# Interface mutations in a minibinder against a Microgenomates protein

The starting design was an 87-residue minibinder modelled against a pyridoxamine 5'-phosphate oxidase N-terminal domain-containing protein from the Microgenomates group. All structures and binding effects described here were computed, and none was measured.

Target sequence: MRRWGRNKSYNISIHMENKAVEILKSNKYLSLGTTDGTIPWVAPVFYCMDESFNLYFISQLDSLHSIHMQKQSLVSFAVFDSHQPEGEGNGVQGDGTVALLEGDEITKGLTYYKTTFIKLDVVALSAPAPYRLFKITTNHFYILDPEAETDKRIEVAIK

Starting design: GPDYEITKKQAEKLLREGILFTKDGNYKLEKEGKFIKAWMNKEGRWYKIATLELSSDSTELNDEMEYQLKEFVKLLVFAAGIPPLKN

Predicted complex (target, then binder):
């Protein structure tokens, strides 16, 4: 029975999970990947995050990424600090399912914006206003393995 | 400074005059006591999109209010895509 490497593997997993969480918490914008099934699109959005690492952002309904999300819900995303030195960069990539929030879901989602002195108006995020609050229910997160000698991406289990 | 940040002069103007428009006239920040309301015009109608609660209702800018106004405008740029504020 092999038990060698279990404690070392657990410590490496926690380190990579902590690194992914650090990246998600230390950035304000993500690059959102969307499609209507044919055309791919990428748009930057300002996001916040709940305790389960789901992501929230506000967008206009007539933006291309919003048009895509209203047609199909699968999305991808990347979060990274673009000021990292060349060759030393790391970032988080992931995927999930996006939904447009309505009613009480908007009120709950706005609680994850951690600024106590700014209130986003729920009426401004509902019909007939042009803005909406979207939630990505995140599925997978990946980072580059800092221990690998090649560009190996590893899934991290932070949910 | 960068166009996505409110400048000190713009913040002082907002506090002093109680209103500040974007250069295109389609957005405005409006002071009511210690609150700053952000509005967007679309097809002749104004929609309130956010409210900032300043630390004070003073017309003299302090460091805390400047921080709050910078964070507010930054959020508006990224969430609502507001264009540059009028000087």
């Amino acid at each position: 029975m092999r038990r060698w490497g279990r404690n070392k593997s657990y410590n490496i997993s926690i380190h990579m999970e902590n690194k992914a969480v650090e990246i998600l918490k230390s950035n304000k914008y993500l690059s959102l990947g969307t499609t209507d099934g044919t055309i791919p699109w990428v748009a930057p959005v300002f996001y916040c995050m709940d305790e389960s690492f789901n992501l929230y952002f506000i967008s206009q309904l007539d933006s291309l990424h919003s048009i895509h999300m209203q047609k199909q819900s699968l999305v991808s995303f990347a979060v990274f600090d673009s000021h990292q030195p060349e060759g030393e960069g790391n970032g988080v990539q992931g995927d999930g399912t996006v939904a447009l929030l309505e009613g009480d879901e908007i009120t709950k989602g706005l609680t994850y914006y951690k600024t106590t002195f700014i209130k986003l108006d729920v009426v401004a995020l509902s019909a007939p206003a042009p803005y909406r609050l979207f939630k990505i229910t995140t599925n997978h997160f990946y980072i580059l393995d800092p221990e690998a000698e090649t560009d190996k991406r590893i899934e991290v289990a932070i949910k | 400074g960068p166009d996505y940040e409110i400048t000190k002069k713009q913040a002082e103007k907002l506090l002093r005059e109680g209103i500040l428009f974007t250069k295109d006239g389609n957005y405005k920040l409006e002071k009511e006591g210690k609150f700053i309301k952000a509005w967007m015009n679309k097809e002749g109608r104004w929609y309130k999109i956010a409210t900032l609660e300043l630390s004070s209702d003073s017309t003299e800018l302090n460091d805390e209010m400047e921080y709050q106004l910078k964070e507010f405008v930054k959020l508006l740029v990224f969430a609502a895509g507001i264009p540059p504020l009028k000087n």

The binder met the target mainly through a strand and a helix. In strand 4, T51 and E53 formed backbone hydrogen bonds with target K119 and F117. Helix 2 lay across a largely hydrophobic target surface comprising Y29, F46, I58, F117, I118 and L120. Binder Y27, M40, K42 and Y47 gathered around the target segment from A129 to Y131. Each variant was made from and compared with the best design so far, termed the reference.

## E71D

Versus the reference, E71D was predicted to bind far worse. Binder E71, in helix 2, had formed a salt bridge with target K28 and rested against target F117. Aspartate keeps the charge but is one methylene shorter, so it may have reached these partners poorly. The variant could not be placed reliably on the target, which left this explanation uncertain.

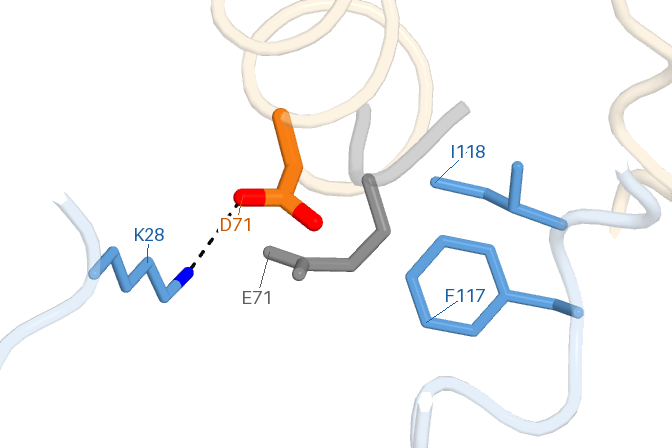
E71D beside target K28, F117 and I118, with the old side chain in gray, the new one in orange and target residues in blue. Here and below, any dashes link polar atoms that lie close in one sampled model; a bond that most other predictions lack is treated as absent in the text.

## Q68L

By the model's reckoning, the Q68L variant was a weaker binder than the reference. Q68, a turn earlier in the binder's helix 2, had also lain against target F117. Although leucine is often a good partner for an aromatic ring, its branched, nonpolar end may have suited this loop site less well than the amide. No dependable model of the complex emerged to test that idea.

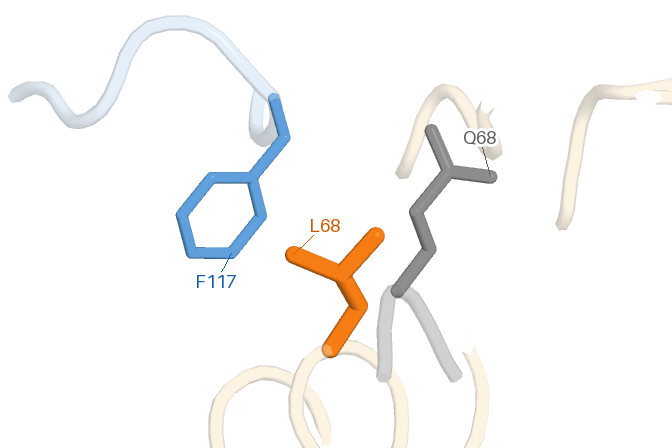
Q68L shown with target F117.

## F78Y

With F78Y, the modelled complex seemed about as tightly bound as the reference. Binder F78, late in helix 2, had touched target Y29 and F46, whereas tyrosine kept only the contact with Y29. The salt bridge from binder K48 to target D121 also disappeared. Neither loss carried an evident cost, but the added hydroxyl brought no advantage, and the mutation was not kept.

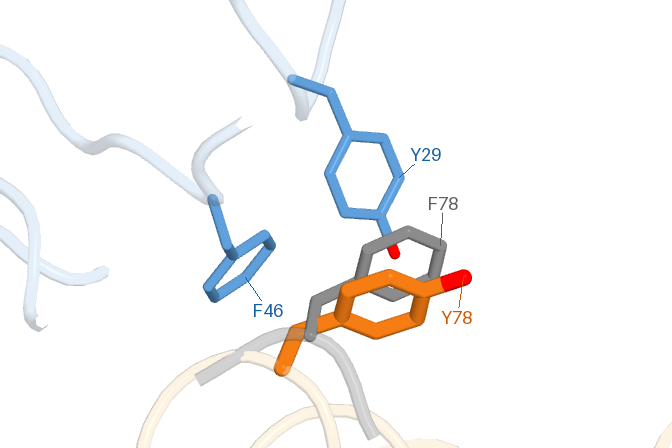
F78Y with target Y29 and F46.

## A79W

Carrying A79W, the binder formed a predicted interaction with the target that roughly matched that of the reference. The alanine in helix 2 had contacted target I58, and tryptophan extended this to target F46, Y113 and L120. Elsewhere, binder Y47 gained contact with target V123, but binder Y27 and M40 lost their interactions with target Y131, and binder E71 lost its salt bridge to target K28. The wider hydrophobic coverage may have been offset by these losses, and alanine was retained.

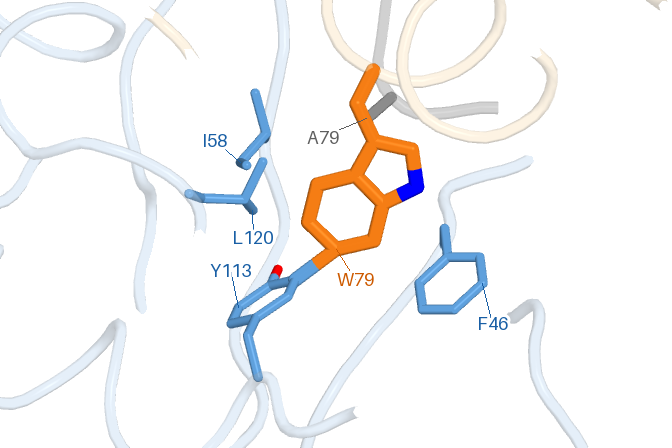
A79W among target F46, I58, Y113 and L120.

## L75P

Relative to the reference, L75P was expected to bind far worse. Binder L75 had projected from helix 2 into the hydrophobic patch formed by target F46, I118 and L120. Proline lacks both the reach of leucine and the backbone amide hydrogen needed within a helix. It probably left the patch unfilled and distorted the helix, although the model gave no trustworthy arrangement in which to separate these effects.

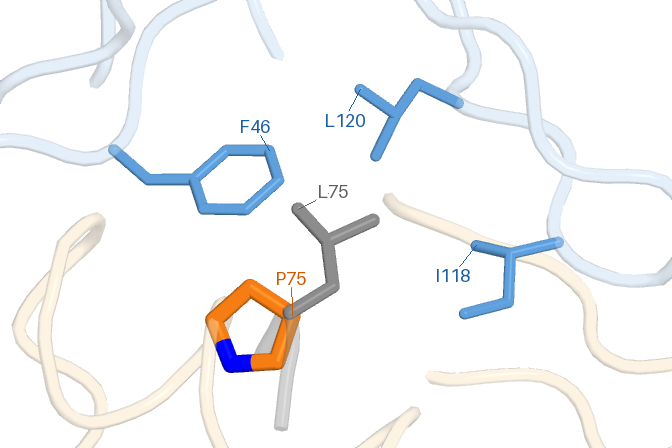
L75P with target F46, I118 and L120.

## K74V

The model rated the K74V variant about as good a binder as the reference. Lysine at this helix 2 position only grazed target Y29, and valine did the same. Exchanging a long, charged side chain for a short, nonpolar one presumably mattered little because the site lay at the margin of the interface. The starting design remained the reference.

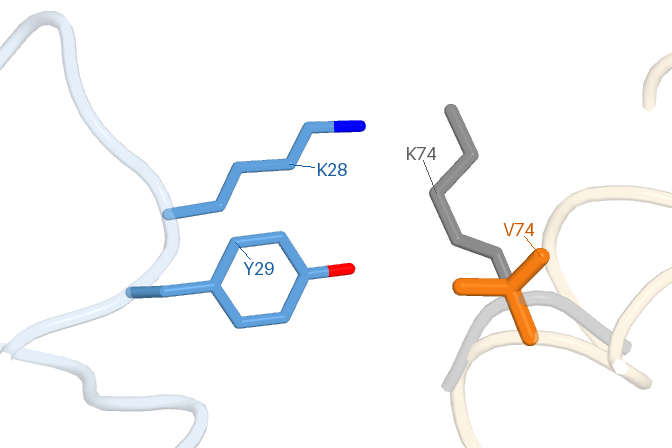
K74V near target K28 and Y29.

## M40V

With M40V, the predicted complex seemed far more tightly bound, and this variant became the reference. Methionine and valine at this strand 3 position both sat against target P130 and Y131. The new contacts arose nearby, where binder Y27 gained a hydrogen bond to target Q60 and binder Y47 reached target P128. Valine is compact and favors strand geometry, so it may have let the binder's sheet settle more closely against this part of the target.

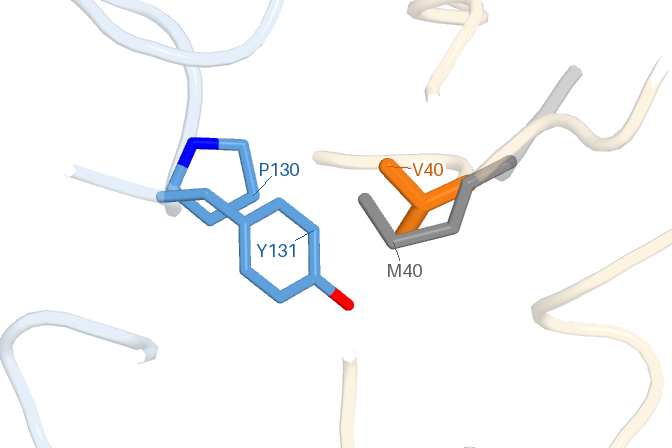
M40V against target P130 and Y131.

## A50K

Once A50K was added to M40V, the computed interaction with the target was far weaker than that of the reference. Binder A50 lay against target L120, within the stretch of strand 4 that paired with the target backbone. A long, charged lysine would probably crowd this hydrophobic site and disturb the pairing. Its actual contacts remained unknown, because no binding mode was predicted with confidence.

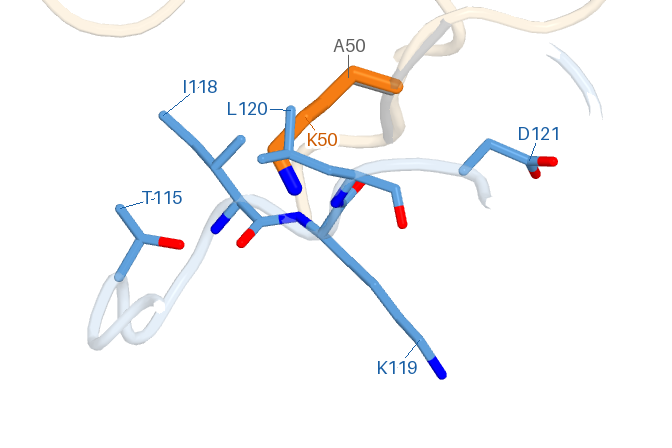
A50K, with the variant laid onto the earlier design's pose, beside target T115, I118, K119, L120 and D121.

## F78Q

Versus the reference, F78Q was predicted to bind far better. In the M40V background, binder F78 had contacted target Y29 and P44, while glutamine lay against target Y29 and F46. Binder L75 also gained contact with target L120. At the same time, binder I49 and K74 parted from target Y131 and Y29, respectively, and the salt bridge from binder E71 to target K28 was lost.

These exchanges did not by themselves explain so large a gain. One possibility is that a slimmer, flexible, polar side chain fitted beside the target's aromatic rings better than another rigid ring did, helping helix 2 to seat. M40V+F78Q was carried forward as the reference.

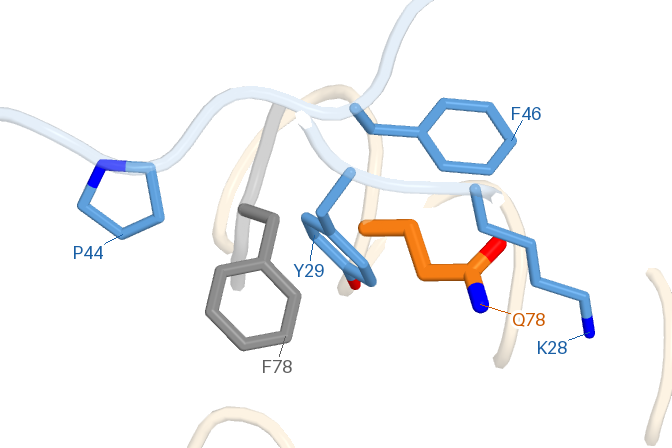
F78Q with target K28, Y29, P44 and F46.

## Q78Y

By the model's estimate, the Q78Y variant was a far weaker binder than the reference. Tyrosine touched target Y29 and P44 and gave up target F46. It also restored the interactions of binder I49, E71 and K74 that had vanished with glutamine, suggesting that these were not decisive. The result agreed with the earlier F78Y variant: tyrosine behaved much like phenylalanine, which was now a disadvantage against a reference carrying glutamine.

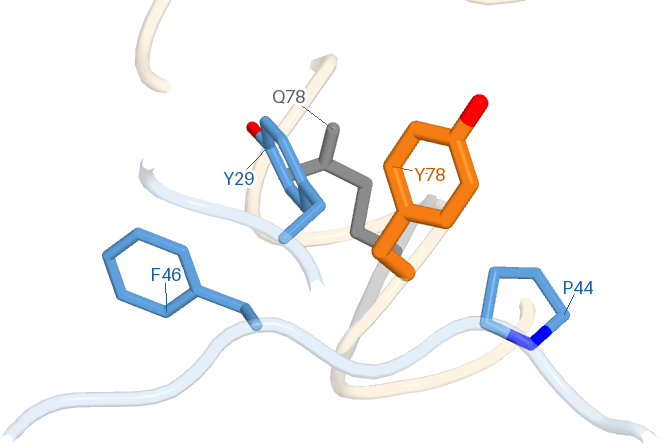
Q78Y, with the old binder laid onto the new pose, beside target Y29, P44 and F46.

## V40I

With V40I, the modelled complex seemed far more loosely bound. Isoleucine kept valine's contact with target Y131 but lost that with target P130. The hydrogen bonds from binder Y27 to target Q60 and from binder K42 to the backbone of target P128 also disappeared. Both side chains are β-branched and suit a strand, so the extra carbon was the likelier cause, perhaps by holding the sheet away from the target loop.

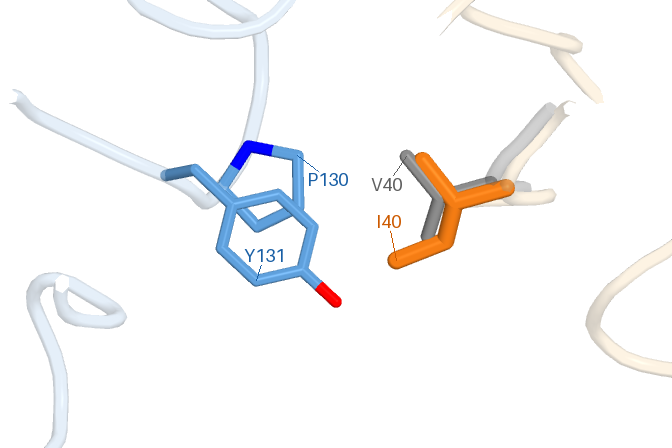
V40I with target P130 and Y131.

## K48R

Carrying K48R, the binder formed an interaction that was predicted to be about as strong as that of the reference. Like lysine, arginine at this strand 4 position lay against target D121, formed a salt bridge with it and kept a backbone hydrogen bond to target A124. Either long, positive side chain apparently served the purpose, and lysine was retained.

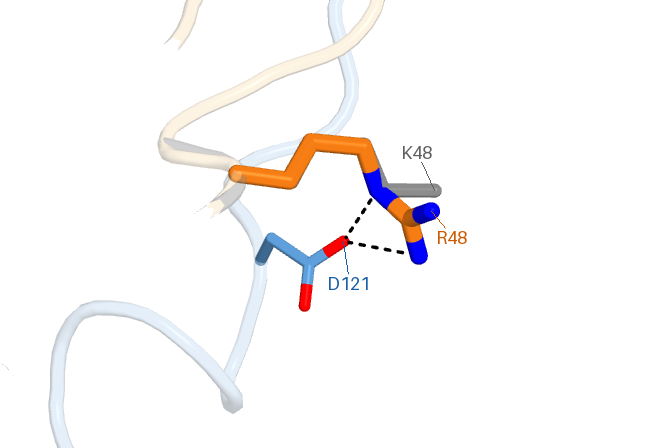
K48R beside target D121.

## K42V

Compared with the reference, K42V was expected to bind worse. Binder K42, in strand 3, had rested on target P130 and donated a hydrogen bond to the backbone of target P128. Valine preserved only the contact with P130, and binder Y27 lost its hydrogen bond to target Q60. Branching close to the backbone may have shifted how the sheet met the loop, an effect reaching beyond the loss of the amino group.

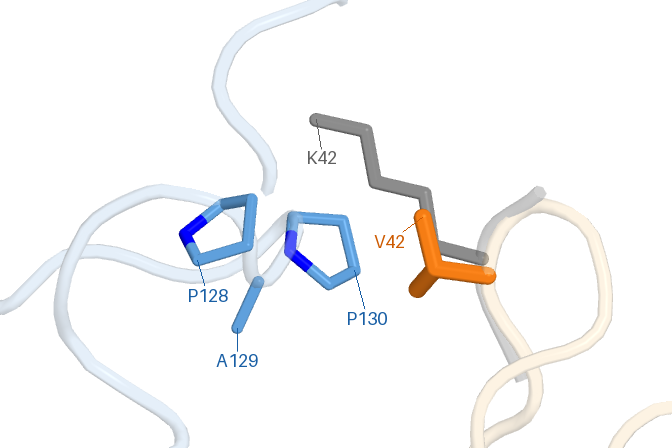
K42V with target P128, A129 and P130.

## K42A

In the model's assessment, the K42A variant was about as good a binder as the reference. Alanine still touched target P130 but could not replace the lysine's hydrogen bond to target P128. That bond therefore appeared dispensable, and its loss alone was unlikely to explain the valine result. With no predicted gain, the reference kept its lysine.

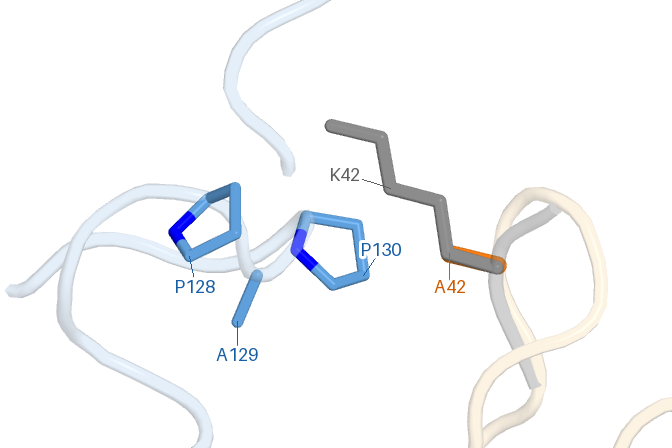
K42A beside target P128, A129 and P130.

## A80L

With A80L, the computed complex seemed about as tightly bound as before. Leucine at this helix 2 position kept alanine's packing and backbone hydrogen bond with target Y131, and it also reached target I58. Binder A79 gained contact with target F46, while binder L75 lost contact with target L120. As with A79W, added bulk seemed to redistribute the packing without improving it, and the mutation was not carried forward.

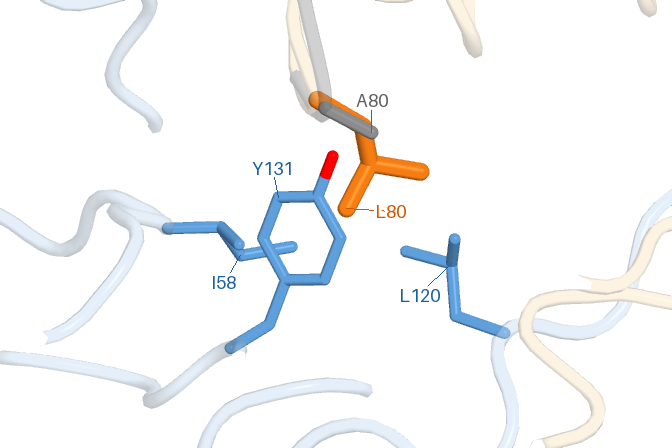
A80L among target I58, L120 and Y131.

## K42M

Bearing K42M, the binder formed a predicted interaction that was weaker than that of the reference. Methionine lay against target A129 as well as P130, but lacked the hydrogen bond to target P128. Since alanine had lost the same bond without penalty, the contacts did not fully explain the decline. Together with valine, the result suggested that nonpolar bulk fitted poorly beside this loop.

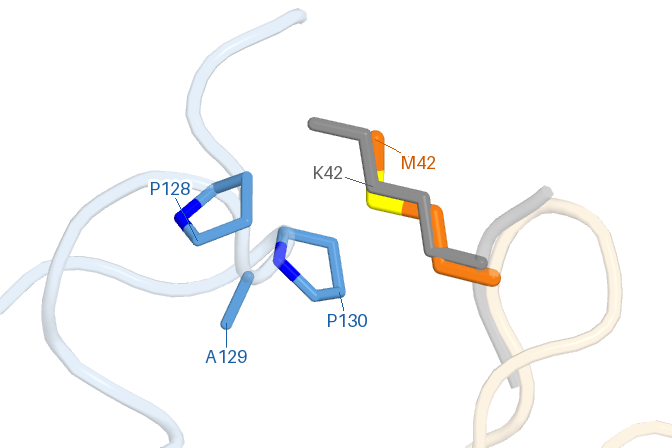
K42M with target P128, A129 and P130.

## V40L

Versus the reference, V40L was predicted to bind worse. Leucine maintained valine's contacts with target P130 and Y131, yet binder Y27 and K42 lost their hydrogen bonds to target Q60 and P128, and binder K48 no longer packed against target D121. As with methionine and isoleucine, a side chain larger than valine appeared to be accommodated at the expense of neighboring interactions.

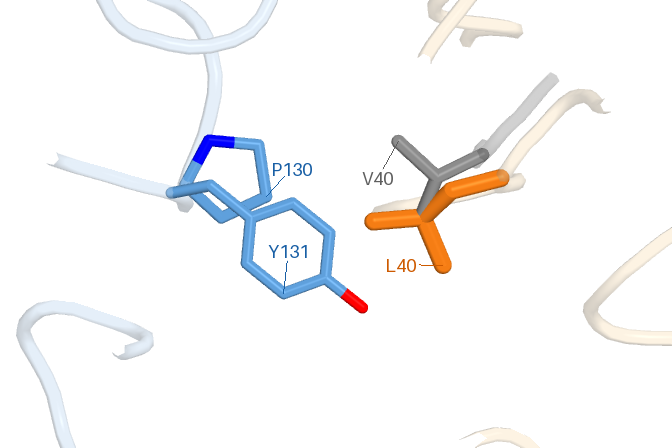
V40L against target P130 and Y131.

## M40V+F78Q and the preferences of the target

The best design in the series was M40V+F78Q. It was predicted to bind far better than the starting design, and its interface was modelled with confidence.

Final design: GPDYEITKKQAEKLLREGILFTKDGNYKLEKEGKFIKAWVNKEGRWYKIATLELSSDSTELNDEMEYQLKEFVKLLVQAAGIPPLKN

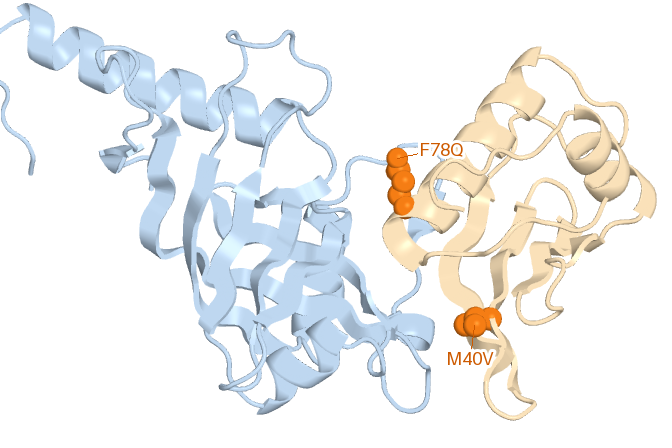
The whole final complex, with the target in pale blue, the binder in pale orange and the side chains changed by M40V+F78Q as orange spheres.

The predictions favored a binder that paired a strand with the target backbone and covered the adjoining hydrophobic surface with a helix. Binder K48, I49, T51 and E53 supplied the backbone hydrogen bonds. Within that strand, alanine was strongly preferred to lysine at position 50, while either lysine or arginine at position 48 complemented target D121. On the helix, binder Y67, Q68 and E71 surrounded target F117, and the hydrophobic F72 and L75 covered target I118 and its neighbors. The predictions argued against shortening E71 to aspartate, or placing leucine at 68 or proline at 75.

The predicted gains came from smaller side chains. Binder position 40, facing target P130 and Y131, favored valine over every larger hydrophobic residue tried, with binder Y27 hydrogen-bonded to target Q60 nearby. Position 78, facing target Y29 and F46, favored glutamine over phenylalanine or tyrosine. Position 42 accepted lysine or alanine but fared worse with valine or methionine, and the changes tried at 74, 79 and 80 were tolerated without benefit. Overall, the modelled target appeared to reward side chains that let the sheet and helix settle into place more than it rewarded added hydrophobic bulk.